Designing a nanobody against peptidyl-tRNA hydrolase

The starting design is a 119-residue nanobody (VHH) that sits against its target, peptidyl-tRNA hydrolase, mainly through CDR2 and CDR3. All structures and binding effects described here are computed, and none has been measured.

Target sequence: MKQVICMRHDLKMRRGKQIAQGAHASMAFLSDRLREKGAISLDDFSEVERTWLSAAFAKVCCRIDSEDELMEIHDKAVAAGLEVHLITDSGRTEFHGQPTRTCLAIGPDLAEKIDEITGHLQLL

Starting nanobody: QVQLVESGGGVVQPGRSLRLSCAASGFTFSDYRMGWYRQAPGKQRELVAYIFPDDGYTRYADSVKGRFTISRDNSKNTMYLQMNSLKPEDTAVYYCARYSGTSNIVAYWGQGTQVTVSS

Predicted structure:
Amino acid sequence: MKQVICMRHDLKMRRGKQIAQGAHASMAFLSDRLREKGAISLDDFSEVERTWLSAAFAKVCCRIDSEDELMEIHDKAVAAGLEVHLITDSGRTEFHGQPTRTCLAIGPDLAEKIDEITGHLQLL
Amino acid sequence: QVQLVESGGGVVQPGRSLRLSCAASGFTFSDYRMGWYRQAPGKQRELVAYIFPDDGYTRYADSVKGRFTISRDNSKNTMYLQMNSLKPEDTAVYYCARYSGTSNIVAYWGQGTQVTVSS
């Protein structure tokens, strides 16, 4: 099991900003379910997700170099039946006030399933 | 209380245009990614296009690129699909969709509107 974070390297974000954006993406499947349901329990997760949450919590970060490349990965992962969370930064503190798609997270899910989508990407 | 109501479907000849509308209520429309899906008889429901709430970024299925345009008017809580150069293979029930949070998961569907392209 793993979760993969695809991070836009071309945006030249400071290290702290990259970490914050990646944290947003990684938490999103939890926080989205909490917001939609008002409460969450282990019954709200698939067997794969529960296994990941109870084990090493493995995460891999990959490099993405454009918005088009990020969205291609997004669409391929969606077509493969994977859960994908896309982060748009508001642009309030960076990006000249423009909303910016900065990163996404895929899974957590089976590593081989995710690797078909992201296995060719350079690690960040 | 979330409601998505499609309109604008109908029967048209190949090469003609239609414009679909999705009137939304029961949620803050401007906060959510919205999309159009379609389902032809005997086939699975498929993505046509989606549009982001923040900057209106859009993506399209390859089969409709250059012919269809998705748009939204947040002041009217309405999403649109302009369908130009219609083909018989565009015949389907078209569904309005609201996504869940930041995810690709559709949380709510409309009832659908029929589009039929035939000579």

Numbering runs sequentially along each chain rather than following an antibody scheme, and residues belong to the nanobody unless marked as the target's. Y50, F52, Y57 and R59 of CDR2 lie along the target helix carrying M71, H74 and D75, while D55 pairs with target R101. In CDR3, T102, S103 and N104 run beside the target strand from V84 to L86, and R98 pairs with target E36. R33 of CDR1 reaches target H74. Each round mutates the current lead, the best design so far, beginning with this one.

1. R33 in CDR1 makes a hydrogen bond to target H74. What happens when R33H replaces its long, charged side chain with a compact ring?

Prediction: The variant scores about level with the starting design, which remains the lead. H33 has no steady target contact; meanwhile F52 gains contact with target R101, and R59 loses contact with target M71. The arginine's hydrogen bond appears to contribute little.

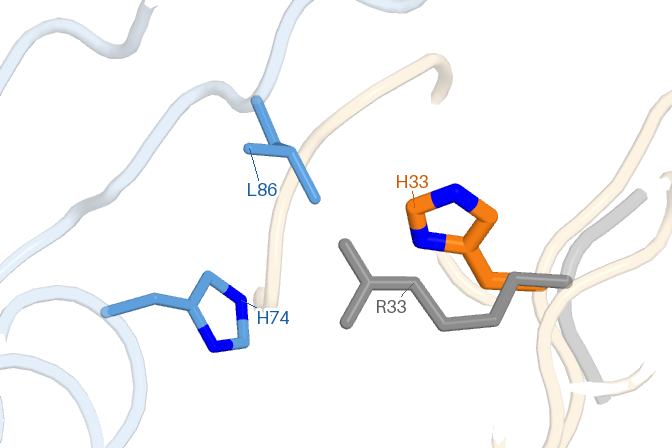
R33H near target H74 and L86, with the old side chain in gray, the new one in orange and target residues in blue. Throughout, dashed lines are the polar contacts of just the one model drawn; the text follows the consensus of the predictions, so the two can differ.

2. N104 in CDR3 rests against target V78, hydrogen-bonds to the backbone of target L82 and V84, and pairs its own backbone with that of V84. How does the hydrophobic substitution N104I fare?

Prediction: It scores far below the lead and is discarded. The complex cannot be modelled reliably, so the new contacts are unknown. Isoleucine has no amide, and probably leaves the target's backbone groups without a partner.

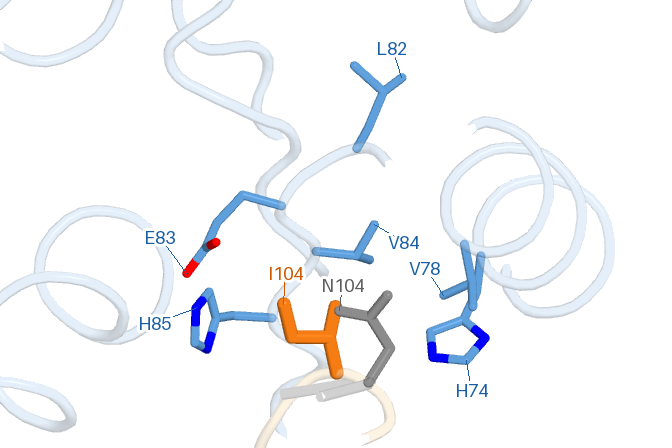
N104I with target V78, L82 and V84 among the surrounding residues.

3. N104W puts a large aromatic side chain in place of the same asparagine, next to target V78 and the backbone of target L82 and V84. What is the effect?

Prediction: Predicted affinity is lower, and N104 stays. Again no trustworthy binding arrangement emerges. Tryptophan can donate a hydrogen bond, but with very different geometry. Together, the two substitutions suggest that this site needs a small polar group fitted to the target's backbone.

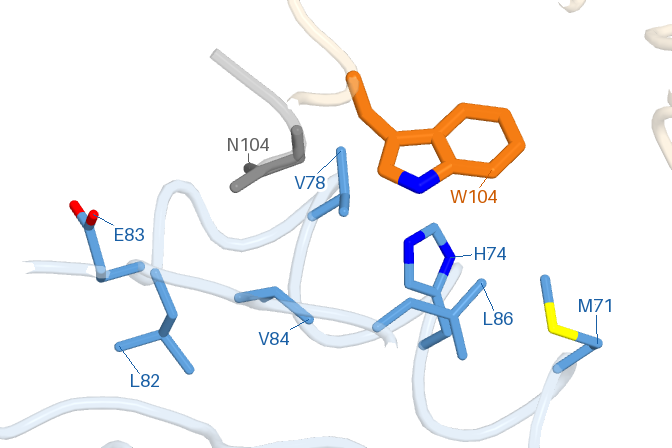
N104W shown with target H74, V78, L82 and V84.

4. R59 in CDR2 lies against target M71 and D75 and forms a salt bridge with the latter. How does the uncharged, branched side chain of R59I compare?

Prediction: The predicted effect is neutral, and the lead is unchanged. I59 still touches target D75, whose hydrogen bond passes from Y50 to Y57. Target R101 loses contact with Y57 but pairs with D54, and F52 reaches target H74. These rearrangements may offset the lost salt bridge.

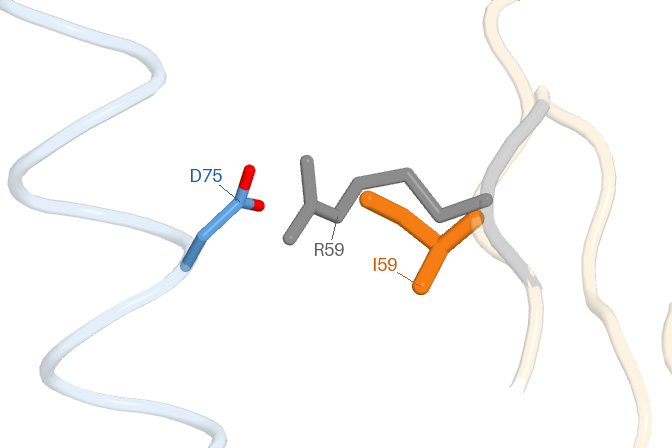
R59I beside target D75, with the old binder laid onto the new pose.

5. R33S shortens the CDR1 arginine that hydrogen-bonds to target H74. What does so small a side chain do here?

Prediction: Expected affinity is about the same, and the mutation is not kept. S33 makes no lasting contact, and R59 no longer packs against target D75. With both histidine and serine tolerated, position 33 looks peripheral.

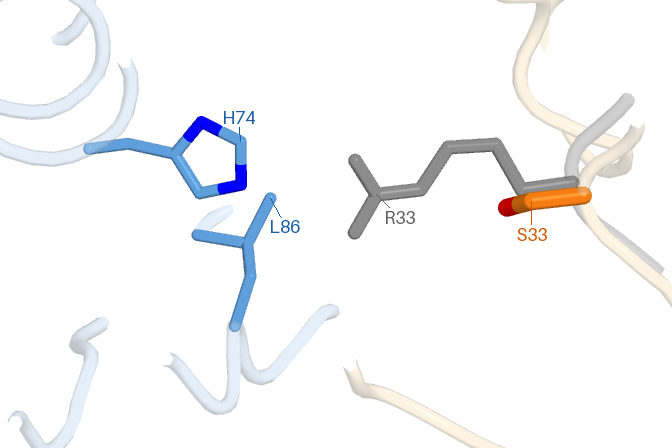
R33S near target H74 and L86.

6. S103 in CDR3 leans on H85 in the target's strand. What follows when S103G removes its side chain?

Prediction: The modelled interface improves, and this variant becomes the current lead. G103 hydrogen-bonds to target H85 through its backbone. Elsewhere F52 meets target H74, D54 pairs with target R101 and Y57 bonds to target D75, while Y57 leaves target R101 and R59 leaves target M71. The same CDR2 gains accompany the neutral R59I, so the likelier cause is local: glycine's small size and flexibility may let the loop settle against the strand.

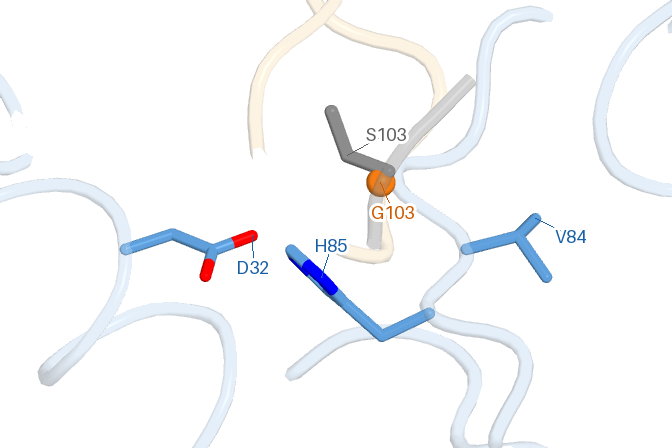
S103G with target D32, V84 and H85.

7. R98 in CDR3 forms a salt bridge with E36 on a target helix. On the lead carrying G103, what does the charge reversal R98E do?

Prediction: The mutation is expected to reduce affinity, so R98 is retained. E98 finds no steady partner, and contacts disappear between F52 and target H74, N104 and target E83, and A107 and target E36, although F52 gains target R101. An acid facing an acidic patch plausibly turns attraction into repulsion.

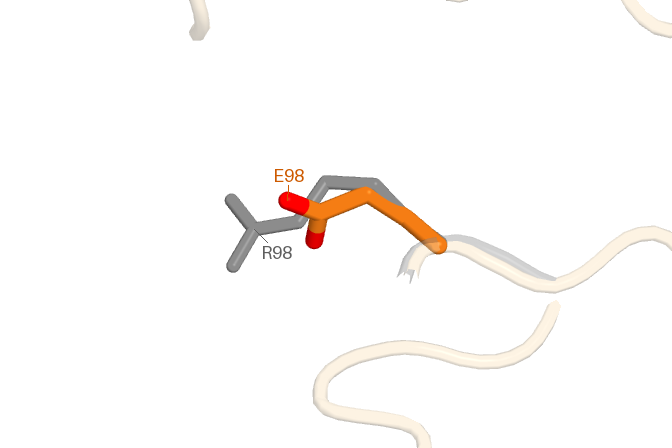
R98E with the old binder laid onto the new pose and no target residue near enough to draw.

8. T102 in CDR3 hydrogen-bonds to target D32 and H85, uses its backbone to bond with target D32 and L86, and touches target I87. T102S keeps the hydroxyl but removes the methyl group. Does that matter?

Prediction: The variant scores on a par with the lead, which keeps T102. Serine preserves the backbone bonds and the bond to target H85, but loses the side-chain bond to target D32 and the contact with target I87. The preserved interactions probably matter more.

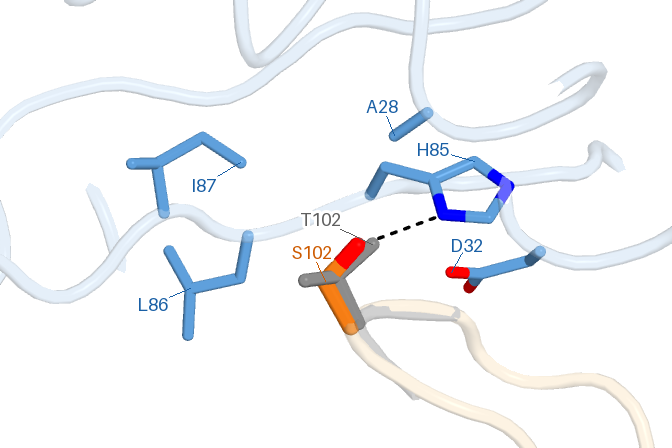
T102S among target A28, D32, H85, L86 and I87.

9. In the current lead, R59 simply rests against target D75. How does R59Y, with an aromatic ring at this CDR2 position, compare?

Prediction: Predicted affinity is far higher, and Y59 joins G103 in the lead. Tyrosine also rests against target D75, while S100 replaces A107 as a contact for target E36. These small shifts do not explain so large a gain. One possibility is that a rigid ring covers the helix better than flexible arginine or the smaller isoleucine.

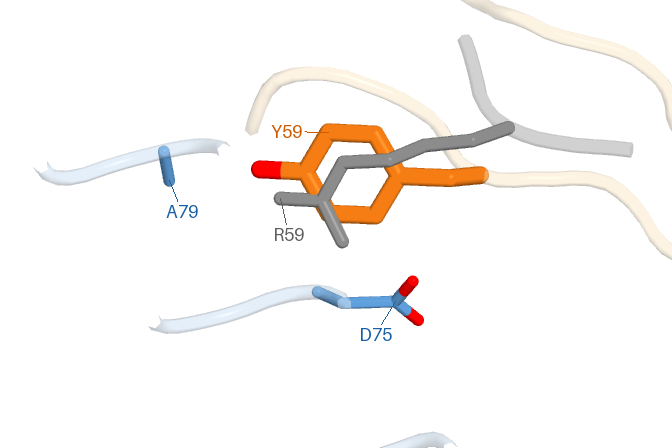
R59Y beside target D75 and A79.

10. With Y59 in place, T102 bonds to target H85, touches target I87 and keeps its backbone bonds to target D32 and L86. What does T102S do in this setting?

Prediction: The modelled interface is about as good as before, and threonine stays. Only the contact with target I87 goes, again suggesting that the methyl group is dispensable.

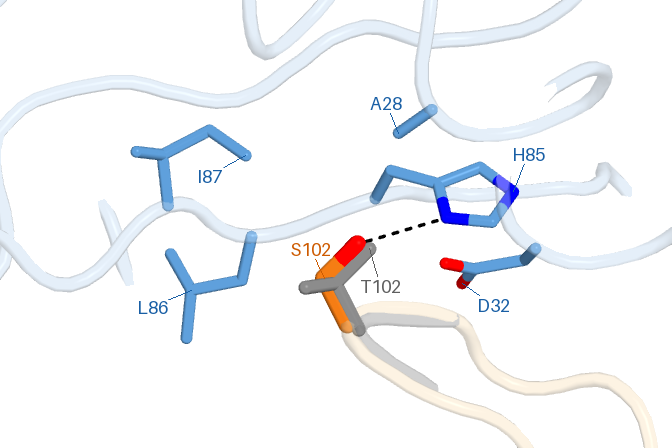
T102S shown with target D32, H85, L86 and I87.

11. F52 in CDR2 nestles against M71 and H74 of the target's helix and L86 of its strand. What results from the smaller, polar side chain of F52N?

Prediction: The predicted effect is strongly negative, and F52 is kept. The binder's placement becomes too uncertain for contacts to be read. The phenyl ring probably fills a largely nonpolar space between helix and strand, which an amide would fill poorly while being costly to strip of water.

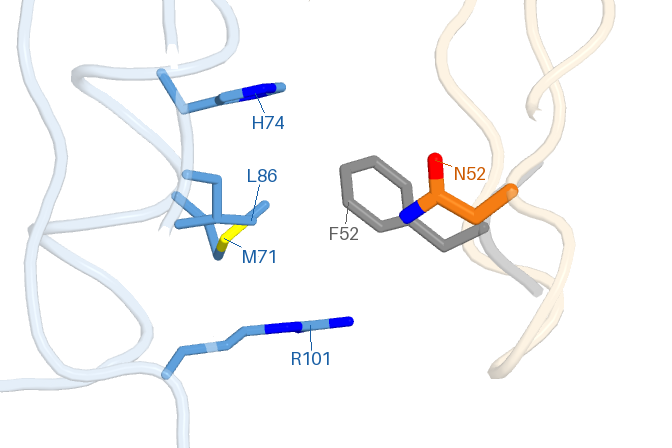
F52N with target M71, H74, L86 and R101.

12. D54 in CDR2 makes a salt bridge with target R101. How does lengthening the acid by a methylene group, D54E, affect the design?

Prediction: Computed affinity hardly moves, and the lead stands. E54 forms the same salt bridge, presumably because the flexible side chains accommodate the extra length.

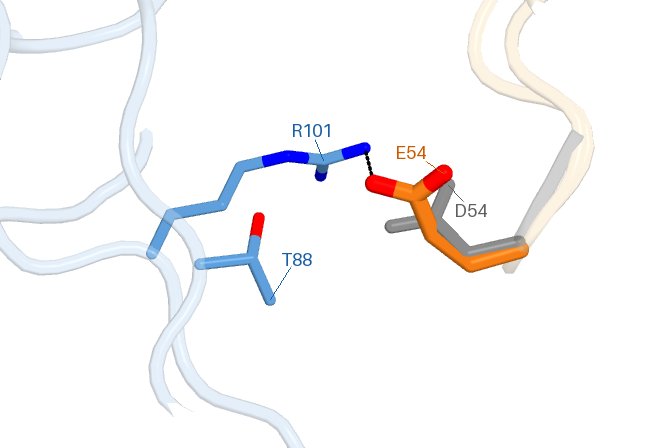
D54E near target T88 and R101.

13. Y108 in CDR3 only grazes target E36. What comes of exchanging its ring for an amide in Y108N?

Prediction: The two designs score alike, so Y108 remains. N108 has no persistent target contact. Unlike F52, this ring lies at the fringe of the interface, where there seems to be little to lose.

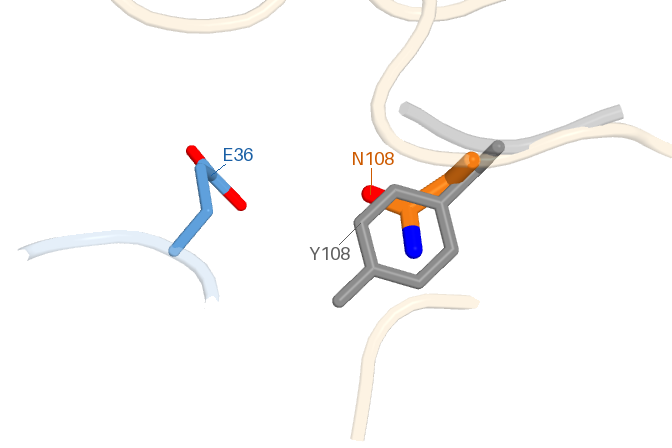
Y108N near target E36.

14. D54Q puts a neutral amide in place of the acid that pairs with target R101. What is the consequence?

Prediction: No clear change in affinity is expected, and the lead keeps D54. The salt bridge disappears, Q54 merely brushes target P99, and S100 loses contact with target E36. The charge pair may be worth little, as is common where water competes for both partners.

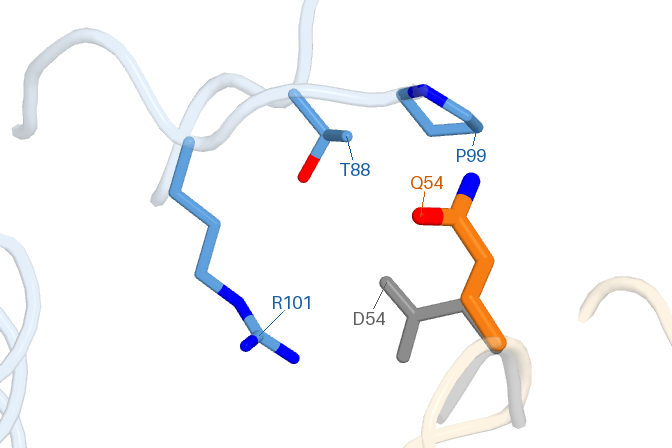
D54Q with target T88, P99 and R101.

15. Y50 in CDR2 lies against target H74 and hydrogen-bonds to target H74 and D75. How does the design respond when Y50F deletes the hydroxyl?

Prediction: The mutation is expected to enhance affinity, and F50 enters the lead alongside Y59 and G103. The ring keeps its contact with target H74, and both F50 and Y59 now reach target V78. R33 loses its bond to target H74, F52 its contact with target M71, and N104 its contact with target E83. Nonpolar packing around the valine seems to outweigh these losses; the hydroxyl's bonds may barely have repaid the cost of burying it.

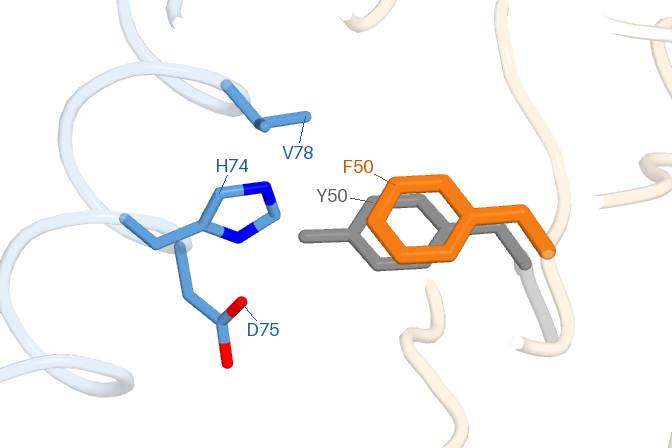
Y50F beside target H74, D75 and V78.

16. G103 bonds through its backbone to target H85. With F50 and Y59 now present, what happens when G103S restores the original serine?

Prediction: The modelled interface deteriorates, so glycine stays. S103 leans on target H85 in place of the backbone bond. Hydrogen bonds return between R33 and target H74 and between T102 and target D32, but F50 and Y59 lose target V78, and T102 loses target I87. In agreement with round 6, even a small side chain here appears to alter how the binder seats.

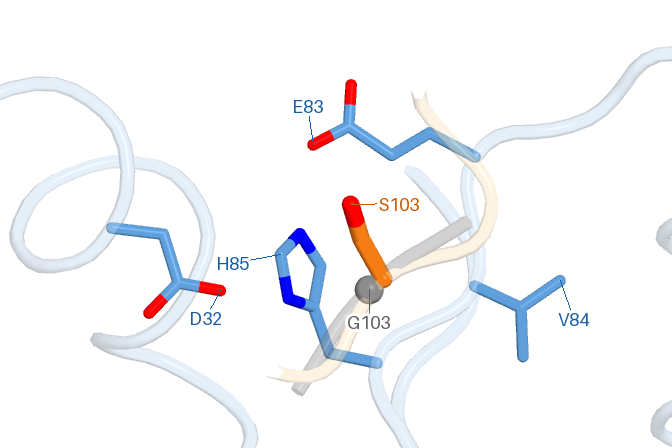
G103S with target D32, E83, V84 and H85.

17. D54 still pairs with target R101 in the current lead. What does trimming it to a methyl group, D54A, do?

Prediction: The predicted effect is negligible, and the mutation is not carried forward. A54 has no stable contact with the target. Since glutamate, glutamine and alanine all score much like aspartate, this salt bridge appears optional.

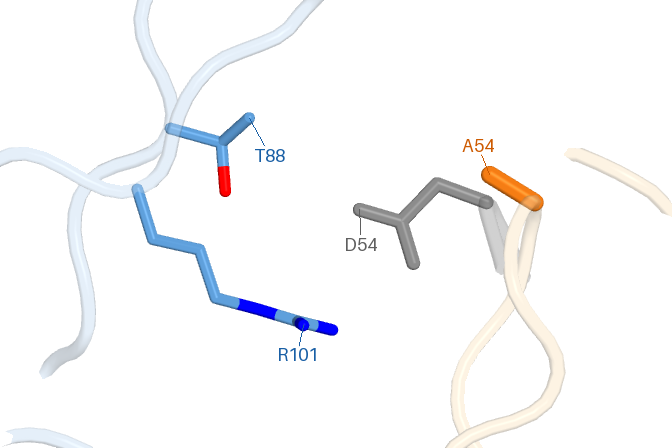
D54A near target T88 and R101.

The best design overall is the lead from round 15, which carries Y50F, R59Y and S103G. It scores far above the starting nanobody, and its interface is modelled with confidence.

Final nanobody: QVQLVESGGGVVQPGRSLRLSCAASGFTFSDYRMGWYRQAPGKQRELVAFIFPDDGYTYYADSVKGRFTISRDNSKNTMYLQMNSLKPEDTAVYYCARYSGTGNIVAYWGQGTQVTVSS

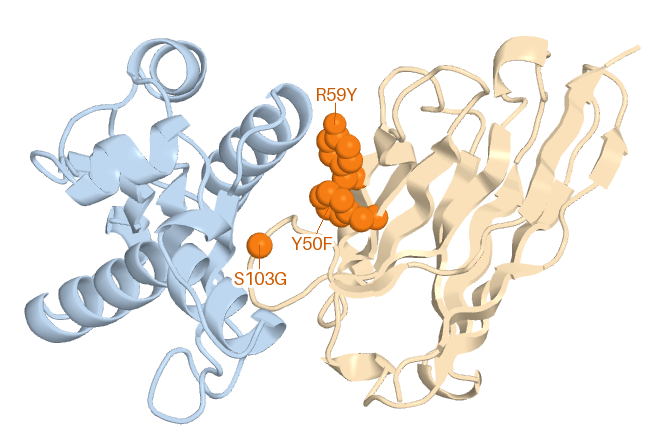
The whole final complex, with the target in pale blue, the binder in pale orange and the side chains that differ from the start as orange spheres.

The predictions favor a binder that covers the target's helix from M71 to V78 with aromatic rings. Phenylalanine is preferred to tyrosine at position 50, beside target H74 and V78, and strongly preferred to asparagine at 52, between target H74 and L86. At 59, tyrosine does much better than arginine. Y57 also contacts this helix, and D55 pairs with target R101 while lying near the like-charged target E67, but neither position is tested.

Along the target's strand, the predictions favor small CDR3 residues that allow hydrogen bonds involving the backbone: threonine or serine at 102, glycine at 103 and asparagine at 104. Positions 33, 54 and 108 tolerate every substitution tried. For predicted affinity, the things to avoid are a bulky hydrophobic residue at 104, a small polar one at 52, serine at 103, and an acid in place of R98 near target E36.